User: Which surface of the target, a hemerythrin-like domain-containing protein from unclassified Candidatus Riflebacteria, does this 75-residue minibinder cover?

Target: MKVVENNYVLALSKEHKLILETLGELDSILKLSASDEMISQLKNIIEPFLAKLIRHQEFEEEVIFKSALEAMPSERIISIVLRLQKDHGVFLTSIEAILSNILYLTESDNLRQSVKMGLSHILNLIKKHSIIEVKELFPLITSNSRCRQLIEQYAKRHTN

Starting binder: MFRRFHEFNGRRMSSPAVAYFLDRAEEVFDMLVRHYEDDDAASGSSSSSSSRAERLFRAARRKIERLLDEDDDDD

Here is the predicted structure of the unmutated complex.
Amino acid sequence: MKVVENNYVLALSKEHKLILETLGELDSILKLSASDEMISQLKNIIEPFLAKLIRHQEFEEEVIFKSALEAMPSERIISIVLRLQKDHGVFLTSIEAILSNILYLTESDNLRQSVKMGLSHILNLIKKHSIIEVKELFPLITSNSRCRQLIEQYAKRHTN
Amino acid sequence: MFRRFHEFNGRRMSSPAVAYFLDRAEEVFDMLVRHYEDDDAASGSSSSSSSRAERLFRAARRKIERLLDEDDDDD
């Protein structure tokens, strides 16, 4: 299928690449032993990453998902959007919990191992989530002219 | 694995994720209601429009229920 490119979808795809690059940095840190150094390096990256993820997900929720549902209300689009919305809730609350463990709890070998395993799992889920957006959702929204038009309208309101 | 740790505590910890998700999913229902109210006004009739809206609401509700029953083990 030939898709028509949209400036906001292209920017979102670039943002997905940047998120995946940050996931790669986090993966490298998680290969360290579960030590105070691992935790220190995680602190430097995870809080700014969470802020980016929140803004990225808010744009998807307020612009992309709204436009898709309004332009193409179908069981398929509803199913995709609801799946992605569940993922967003899981990511934000899981990363916030991990960050809280890093910032506020007394560190121990067991806590460091739990952070390592929990973050590794969440990073894998974010990767799978990004694949669904890029492979399933984005082609649908770029192939529909009303959806592209709505994305323009909602995006202008979101940035203002 | 992360799932086992969260199953022990995370039934309570997943409550914020459920609340977030249901808040967002409520907007899906609001969009569907507006969509079909506008279609009904434009068409001037139709049991077929109401029936389609009902099918989409049921599909959304079933999907929400399925997603809420999924643990983090869905790979």

Advisor: A mostly helical face, with a hydrophobic strip of target Leu69, Ile78 and Leu82 bordered by charged residues such as Glu61 and Lys86. The binder's first helix runs from target Thr93 to the loop at Pro73, and its second returns toward Lys86. All structures and effects on binding here are computed rather than measured. Each candidate makes substitutions in the baseline, the best binder so far.

User: What is your best estimate: does F5E/R24E/L32M/E70D strengthen, weaken or preserve binding?

Advisor: Weakens it greatly, by this estimate, leaving no reliable bound structure. Binder Arg24, in the first helix, originally lies against target Glu61 and Gln85, so a glutamate there might repel Glu61. The substitutions also alter residues touching target Ile78 and Lys86, so the cause is not isolated.

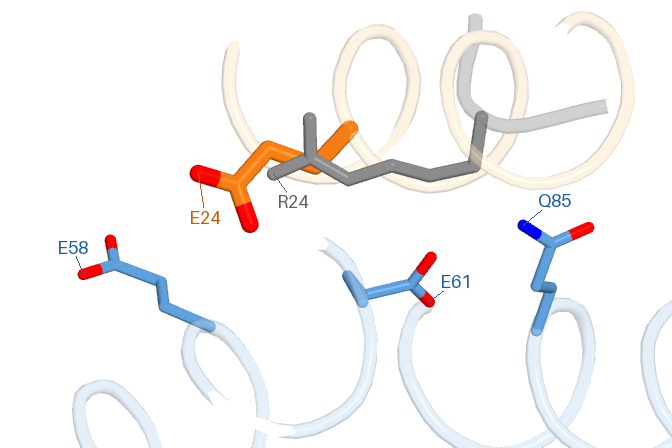
R24E overlaid on the baseline pose, with the old side chain gray, the new one orange, and target Glu58, Glu61 and Gln85 blue. Each close-up shows one of several predicted models, with close polar atoms joined by dashes; some don't hold up in repeat predictions, and the text doesn't count them.

User: Does Y20H weaken the interaction?

Advisor: No, the predicted interaction is essentially unaffected. Binder Tyr20 rests on target His88, Gly89 and Leu92. Histidine keeps the Gly89 contact and hydrogen-bonds to target Glu61, perhaps offsetting the lost packing. The baseline stays.

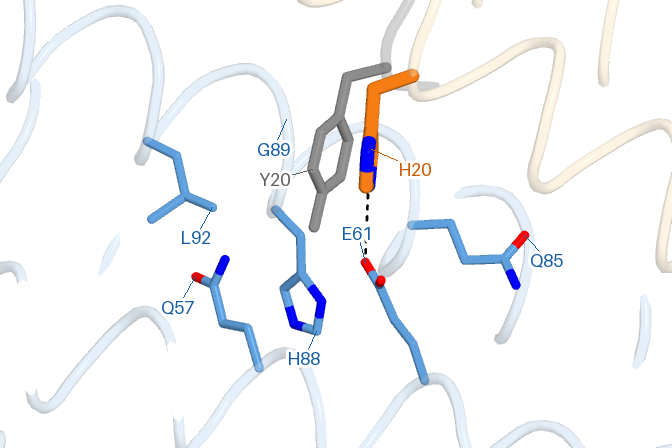
Y20H beside target Glu61, His88, Gly89 and Leu92.

User: Does Y20Q/H35N/R52V/I64V favour binding or disfavour it?

Advisor: Strongly disfavours it in the prediction, with no dependable pose. The binder gives up the ring at position 20, trims Ile64 against target Leu82, and replaces His35 and Arg52, which both hold target Pro73. Any of these could contribute.

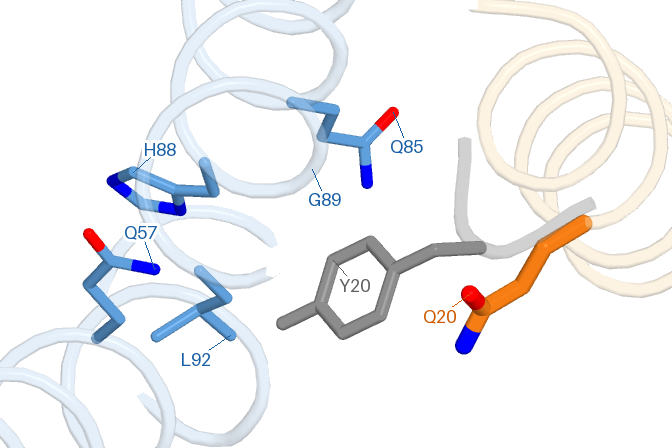
Y20Q overlaid on the baseline pose near target His88, Gly89 and Leu92.

User: Does A17Q/E27T/L56W/E70D make this a better binder?

Advisor: No, it is predicted to be much worse, and its placement is uncertain. Binder Ala17 sits against target Thr93, while Leu56, in the second helix, nestles among target Pro73, Ser74, Glu75 and Ile78. Larger side chains may crowd either spot.

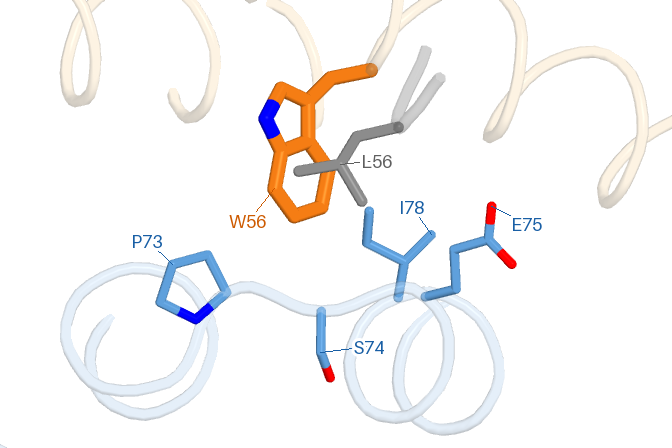
L56W beside target Pro73, Ser74, Glu75 and Ile78.

User: Is it correct to say that M31I outperforms the baseline?

Advisor: Correct; it is predicted to bind better, and becomes the baseline. In the first helix, Ile31 keeps methionine's contacts with target Lys66 and Glu70 and adds Leu69, suggesting that its branched shape suits the hydrophobic strip. Binder Arg24 also gains a salt bridge to target Glu61.

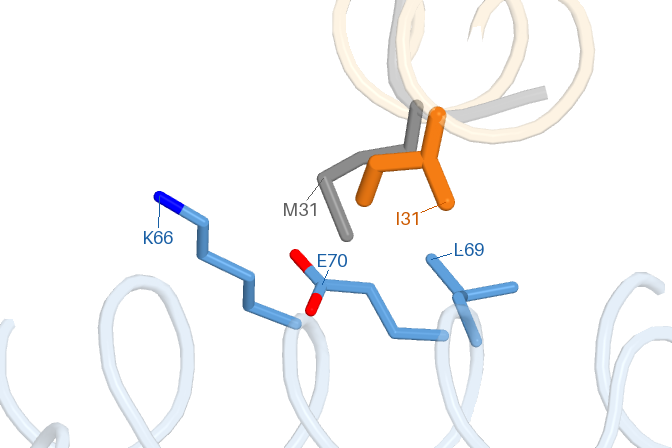
M31I beside target Lys66, Leu69 and Glu70.

User: Frankly, is A25M/R55Y/A60V/L67A bad news for binding?

Advisor: Yes, predicted binding suffers badly, and no convincing complex emerges. Binder Leu67, late in the second helix, covers target Leu82, Arg83 and Lys86, which alanine is probably too short to do. Enlarging binder Ala25 and Ala60, both grazing target Leu82, could also hurt.

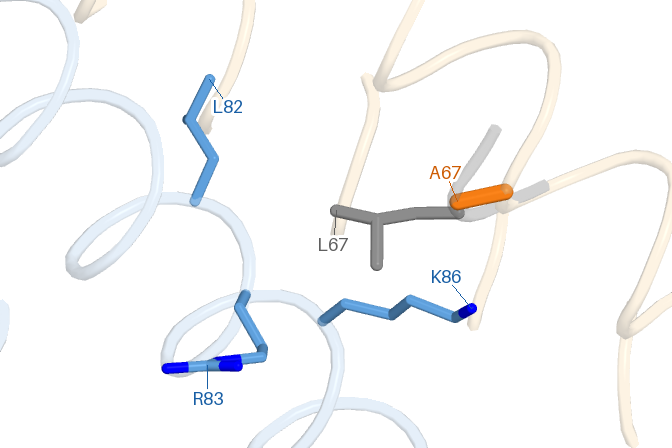
L67A beside target Leu82, Arg83 and Lys86.

User: Would you estimate that R24V strengthens, weakens or preserves binding?

Advisor: Weakens it sharply, by this estimate. Binder Arg24 forms a salt bridge with target Glu61 and a backbone hydrogen bond with Gln85; with valine, the binder has no trustworthy pose. This lone substitution suggests that the site needs length, positive charge or both.

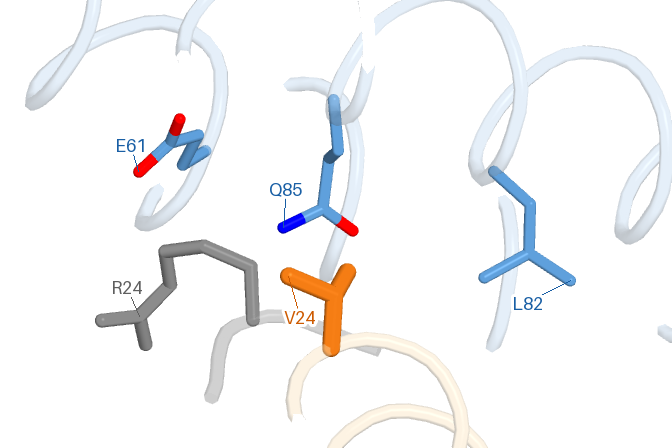
R24V beside target Glu61, Leu82 and Gln85.

User: Does H35L/S49E/A53M/A59H weaken the interaction?

Advisor: No, the modelled interaction tightens, and all four substitutions join M31I in the baseline. In the second helix, Ala59 only touches target Glu75, whereas His59 also reaches Ile78 and hydrogen-bonds to Ser79 and the Glu75 backbone. Its polar ring plausibly suits this mixed patch, though its effect is not isolated.

Binder Leu35 keeps the contact with target Pro73, while binder Glu49 and Met53 make no lasting contact. Elsewhere, binder Tyr20 gains a hydrogen bond to target Glu61, and binder Lys63 loses one to target Ser79.

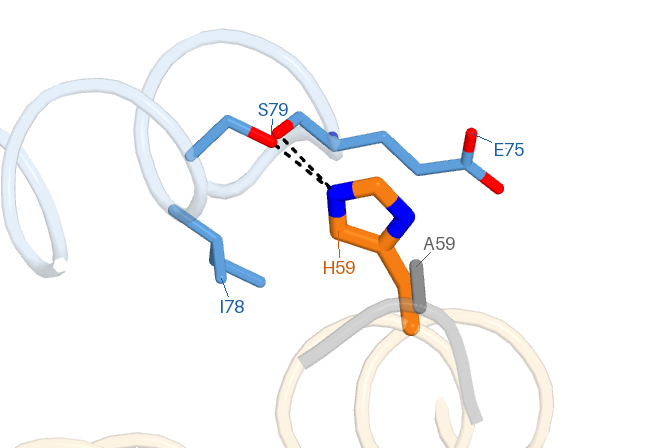
A59H beside target Glu75, Ile78 and Ser79.

User: Does A17I favour binding or disfavour it?

Advisor: Disfavours it heavily, as modelled, leaving no reliable pose. Binder Ala17 puts just a methyl group against target Thr93. The helices probably approach too closely there to admit a bulky, branched side chain.

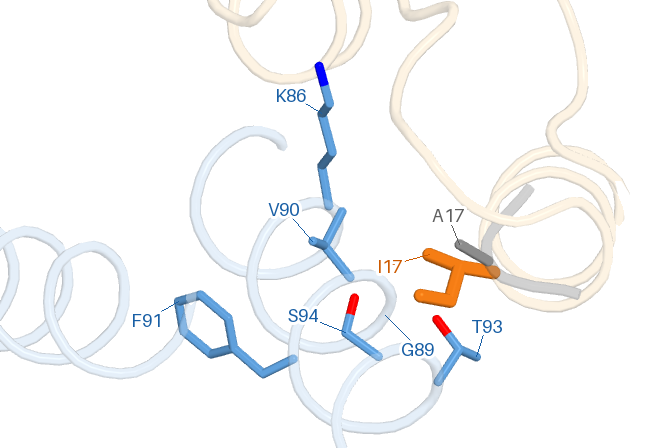
A17I overlaid on the baseline pose near target Gly89, Val90 and Thr93.

User: Does V28R/A60K/L67V/E70R make a better binder?

Advisor: No, a far worse one in the prediction, without a credible complex. Binder Val28 meets target Leu69, so arginine there may bury a charge. Binder Glu70 pairs with target Arg83 and Lys86, so reversing its charge could bring repulsion. The other two substitutions, near target Leu82, may add to the damage.

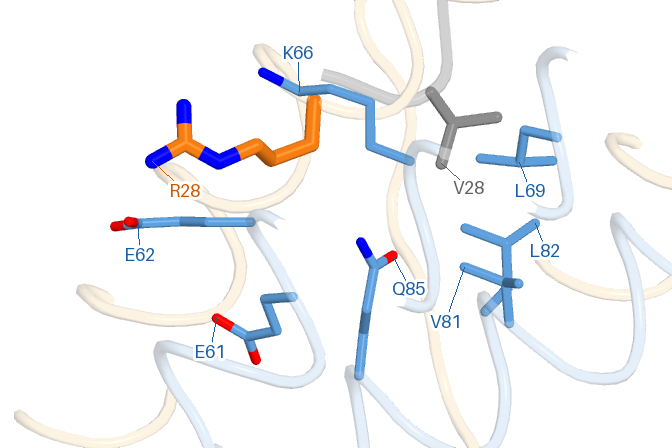
V28R overlaid on the baseline pose near target Leu69, Val81 and Leu82.

User: Is it correct that R24N/R52Y/L56Y/H59T outperforms the baseline?

Advisor: No; it is predicted to underperform by a wide margin, with no settled pose. Asparagine cannot reproduce binder Arg24's salt bridge, and the other three substitutions all alter the second helix's hold on the target between Pro73 and Ser79. Their effects cannot be separated.

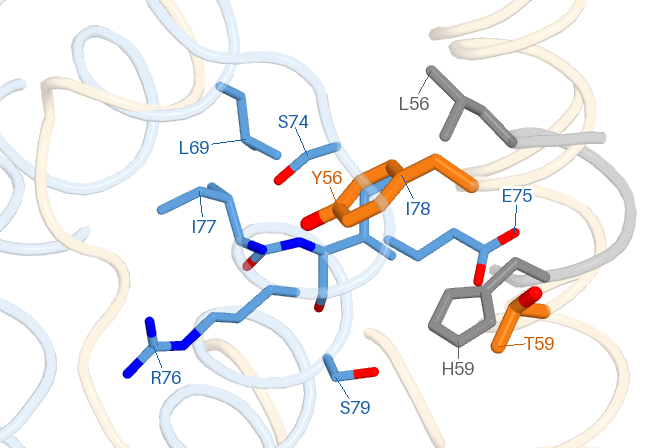
L56Y/H59T overlaid on the baseline pose near target Glu75, Ile78 and Ser79.

User: Is R11E/P16A/I31V/E70A bad news for binding?

Advisor: No, the prediction is neutral, so the baseline stays. Binder Ala16 still touches target Thr93, and binder Val31 keeps target Leu69 while trading Lys66 for Glu70. Binder position 11 has little contact to lose. Ala70 in the binder's tail gives up the salt bridges to target Arg83 and Lys86, but binder Asp72 now pairs with Lys86, possibly compensating.

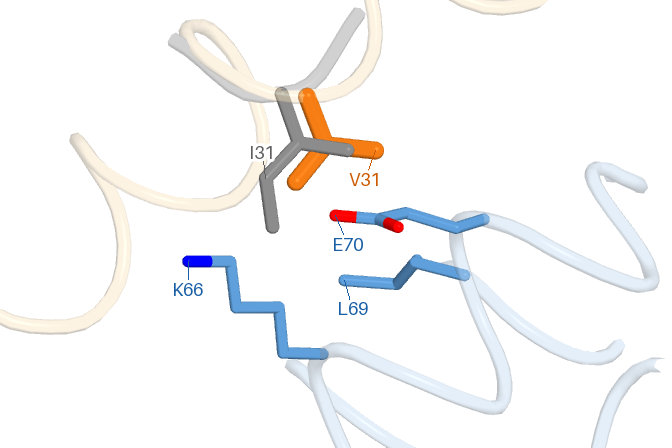
I31V beside target Lys66, Leu69 and Glu70.

User: By your estimate, does R24K strengthen, weaken or preserve binding?

Advisor: Preserves it, by this estimate; the baseline keeps arginine. Binder Lys24 still lies along target Glu61 and Gln85 and retains the backbone hydrogen bond, although the salt bridge and binder Tyr20's contacts with Glu61 disappear. Set beside valine, this suggests that a long, positive side chain matters more than that particular bridge.

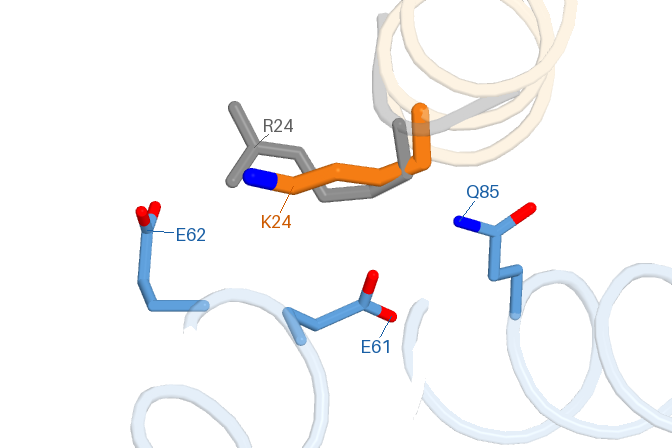
R24K beside target Glu61, Glu62 and Gln85.

User: Does A17N/F21I/R24N/D74W weaken the interaction?

Advisor: Yes, the computed interaction weakens severely, leaving the pose unresolved. The candidate enlarges binder Ala17 and shortens Arg24, both sensitive positions. It also removes binder Phe21's ring from target Leu82, Gln85 and Lys86. Binder Asp74 has no stable contact to lose.

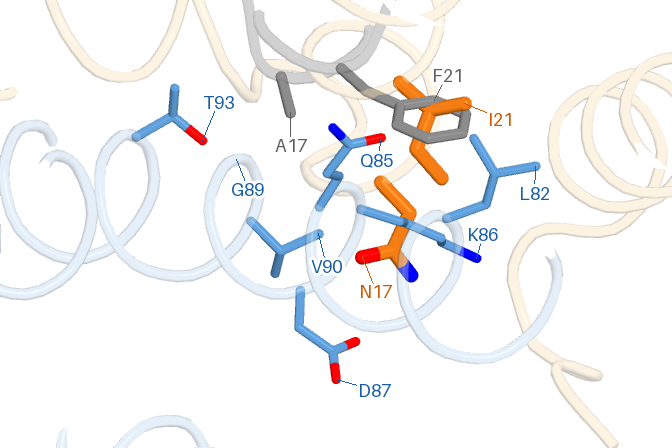
A17N/F21I overlaid on the baseline pose near target Leu82, Gln85, Lys86 and Thr93.

User: Does P16F/A25S/L35V/L56I favour binding or disfavour it?

Advisor: It is predicted to disfavour it greatly, and no dependable pose remains. Phenylalanine may be too large against target Thr93, while valine and isoleucine branch nearer the backbone than leucine and may fit poorly around target Pro73. The contacts do not settle which matters.

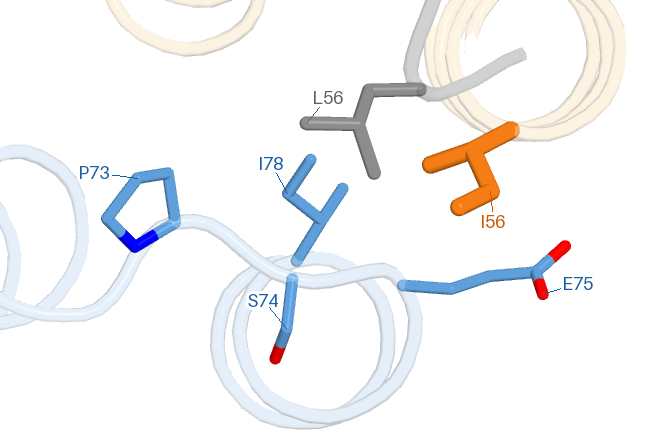
L56I beside target Pro73, Ser74, Glu75 and Ile78.

User: Does G10A improve the binder?

Advisor: No, its expected binding is about the same, and it is not kept. Binder Gly10, in a loop, only brushes target His121, and alanine makes no persistent contact. Binder Tyr20 loses its contacts with target Glu61, while binder Val28 gains target Leu82.

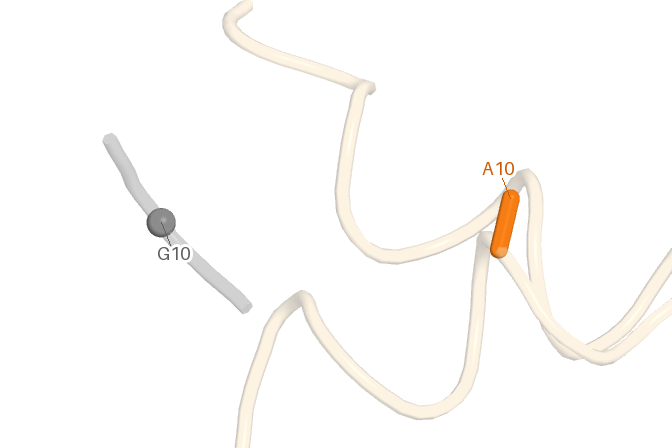
G10A, with the baseline binder overlaid on the candidate's pose.

User: Is it correct to say that K63V outperforms the baseline?

Advisor: No; predicted performance is on par, so the baseline stands. In the second helix, Val63 keeps lysine's contact with target Leu82 and loses Ser79. It also removes a positive charge near target Arg83, so loss and relief may cancel.

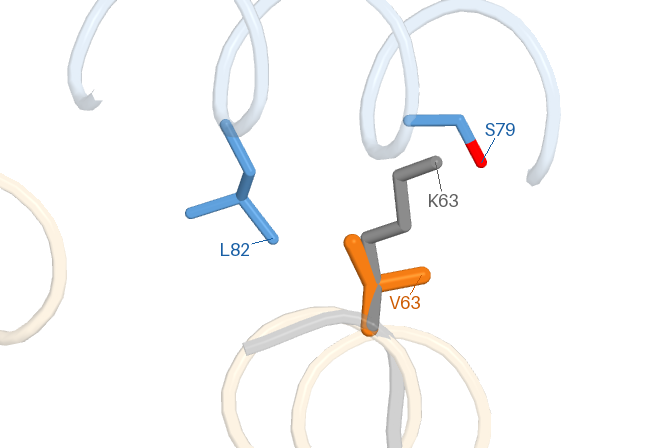
K63V beside target Ser79 and Leu82.

User: Plainly, is D71A bad news for binding?

Advisor: No, it is neutral news in the prediction, and is not carried forward. Asp71, in the binder's tail, has no lasting target contact, and alanine merely grazes target Lys86. Binder Ala17 shifts from target Thr93 to Val90 without evident cost.

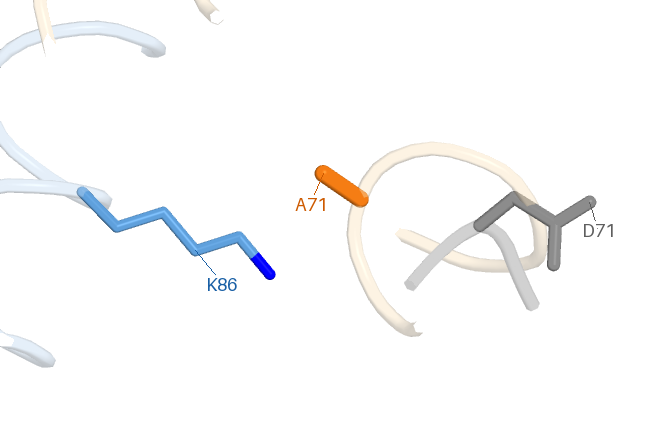
D71A near target Lys86, with the baseline binder overlaid on the candidate's pose.

User: What is your estimate for R24S/V28M/H59N/L67W: stronger, weaker or preserved binding?

Advisor: Far weaker, by this estimate, with no reliable complex. Serine lacks binder Arg24's reach toward target Glu61, and asparagine removes the ring lying against target Glu75 and Ile78. Methionine and tryptophan may also crowd target Leu69 and Leu82. No single cause is isolated.

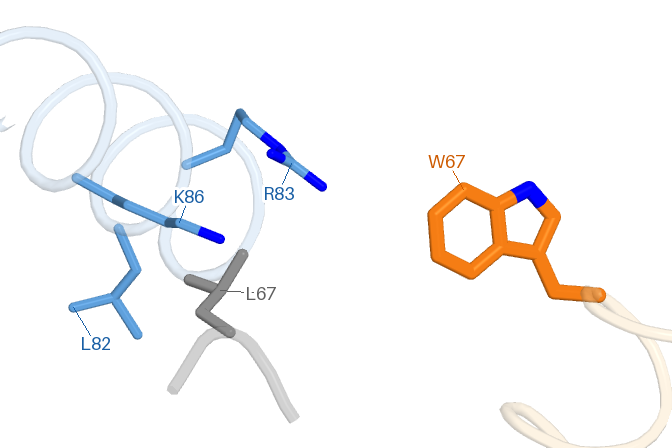
L67W overlaid on the baseline pose near target Leu82, Arg83 and Lys86.

User: Which design comes out best overall?

Advisor: The one carrying M31I/H35L/S49E/A53M/A59H. It is predicted to bind better than the start, with a confidently modelled interface.

Final binder: MFRRFHEFNGRRMSSPAVAYFLDRAEEVFDILVRLYEDDDAASGSSSSESSRMERLFRHARRKIERLLDEDDDDD

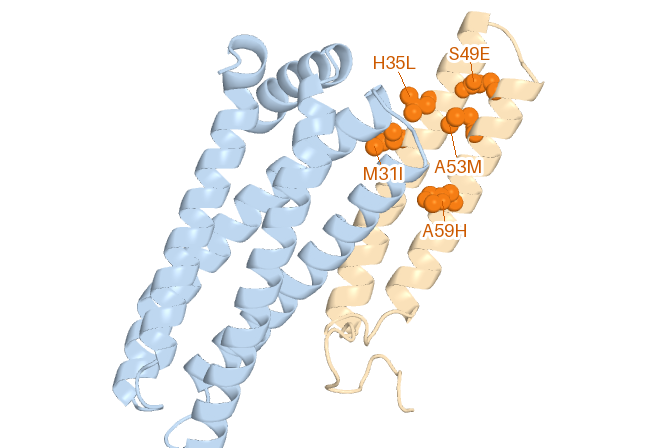
The final complex, with the target pale blue, the binder pale orange and the substituted side chains as orange spheres.

User: What does this target want from a binder?

Advisor: On the binder's first helix, the predictions favour small Ala17 against target Thr93, arginine or lysine at position 24 beside target Glu61 and Gln85, and branched, hydrophobic Ile31 on target Leu69. Position 20 accepts tyrosine or histidine. Single substitutions support each of these.

Evidence for the rest comes from grouped substitutions and is less certain. It favours keeping binder Phe21, Val28, Leu56 and Leu67 along the hydrophobic strip, binder Leu35 on target Pro73, binder His59 between target Glu75 and Ser79, and an acidic tail residue near target Lys86.

Binder positions 10, 63 and 71 tolerate the substitutions tried. The predictions argue against bulk at position 17, short or acidic side chains at 24 and, more tentatively, new charges or large size changes along the strip.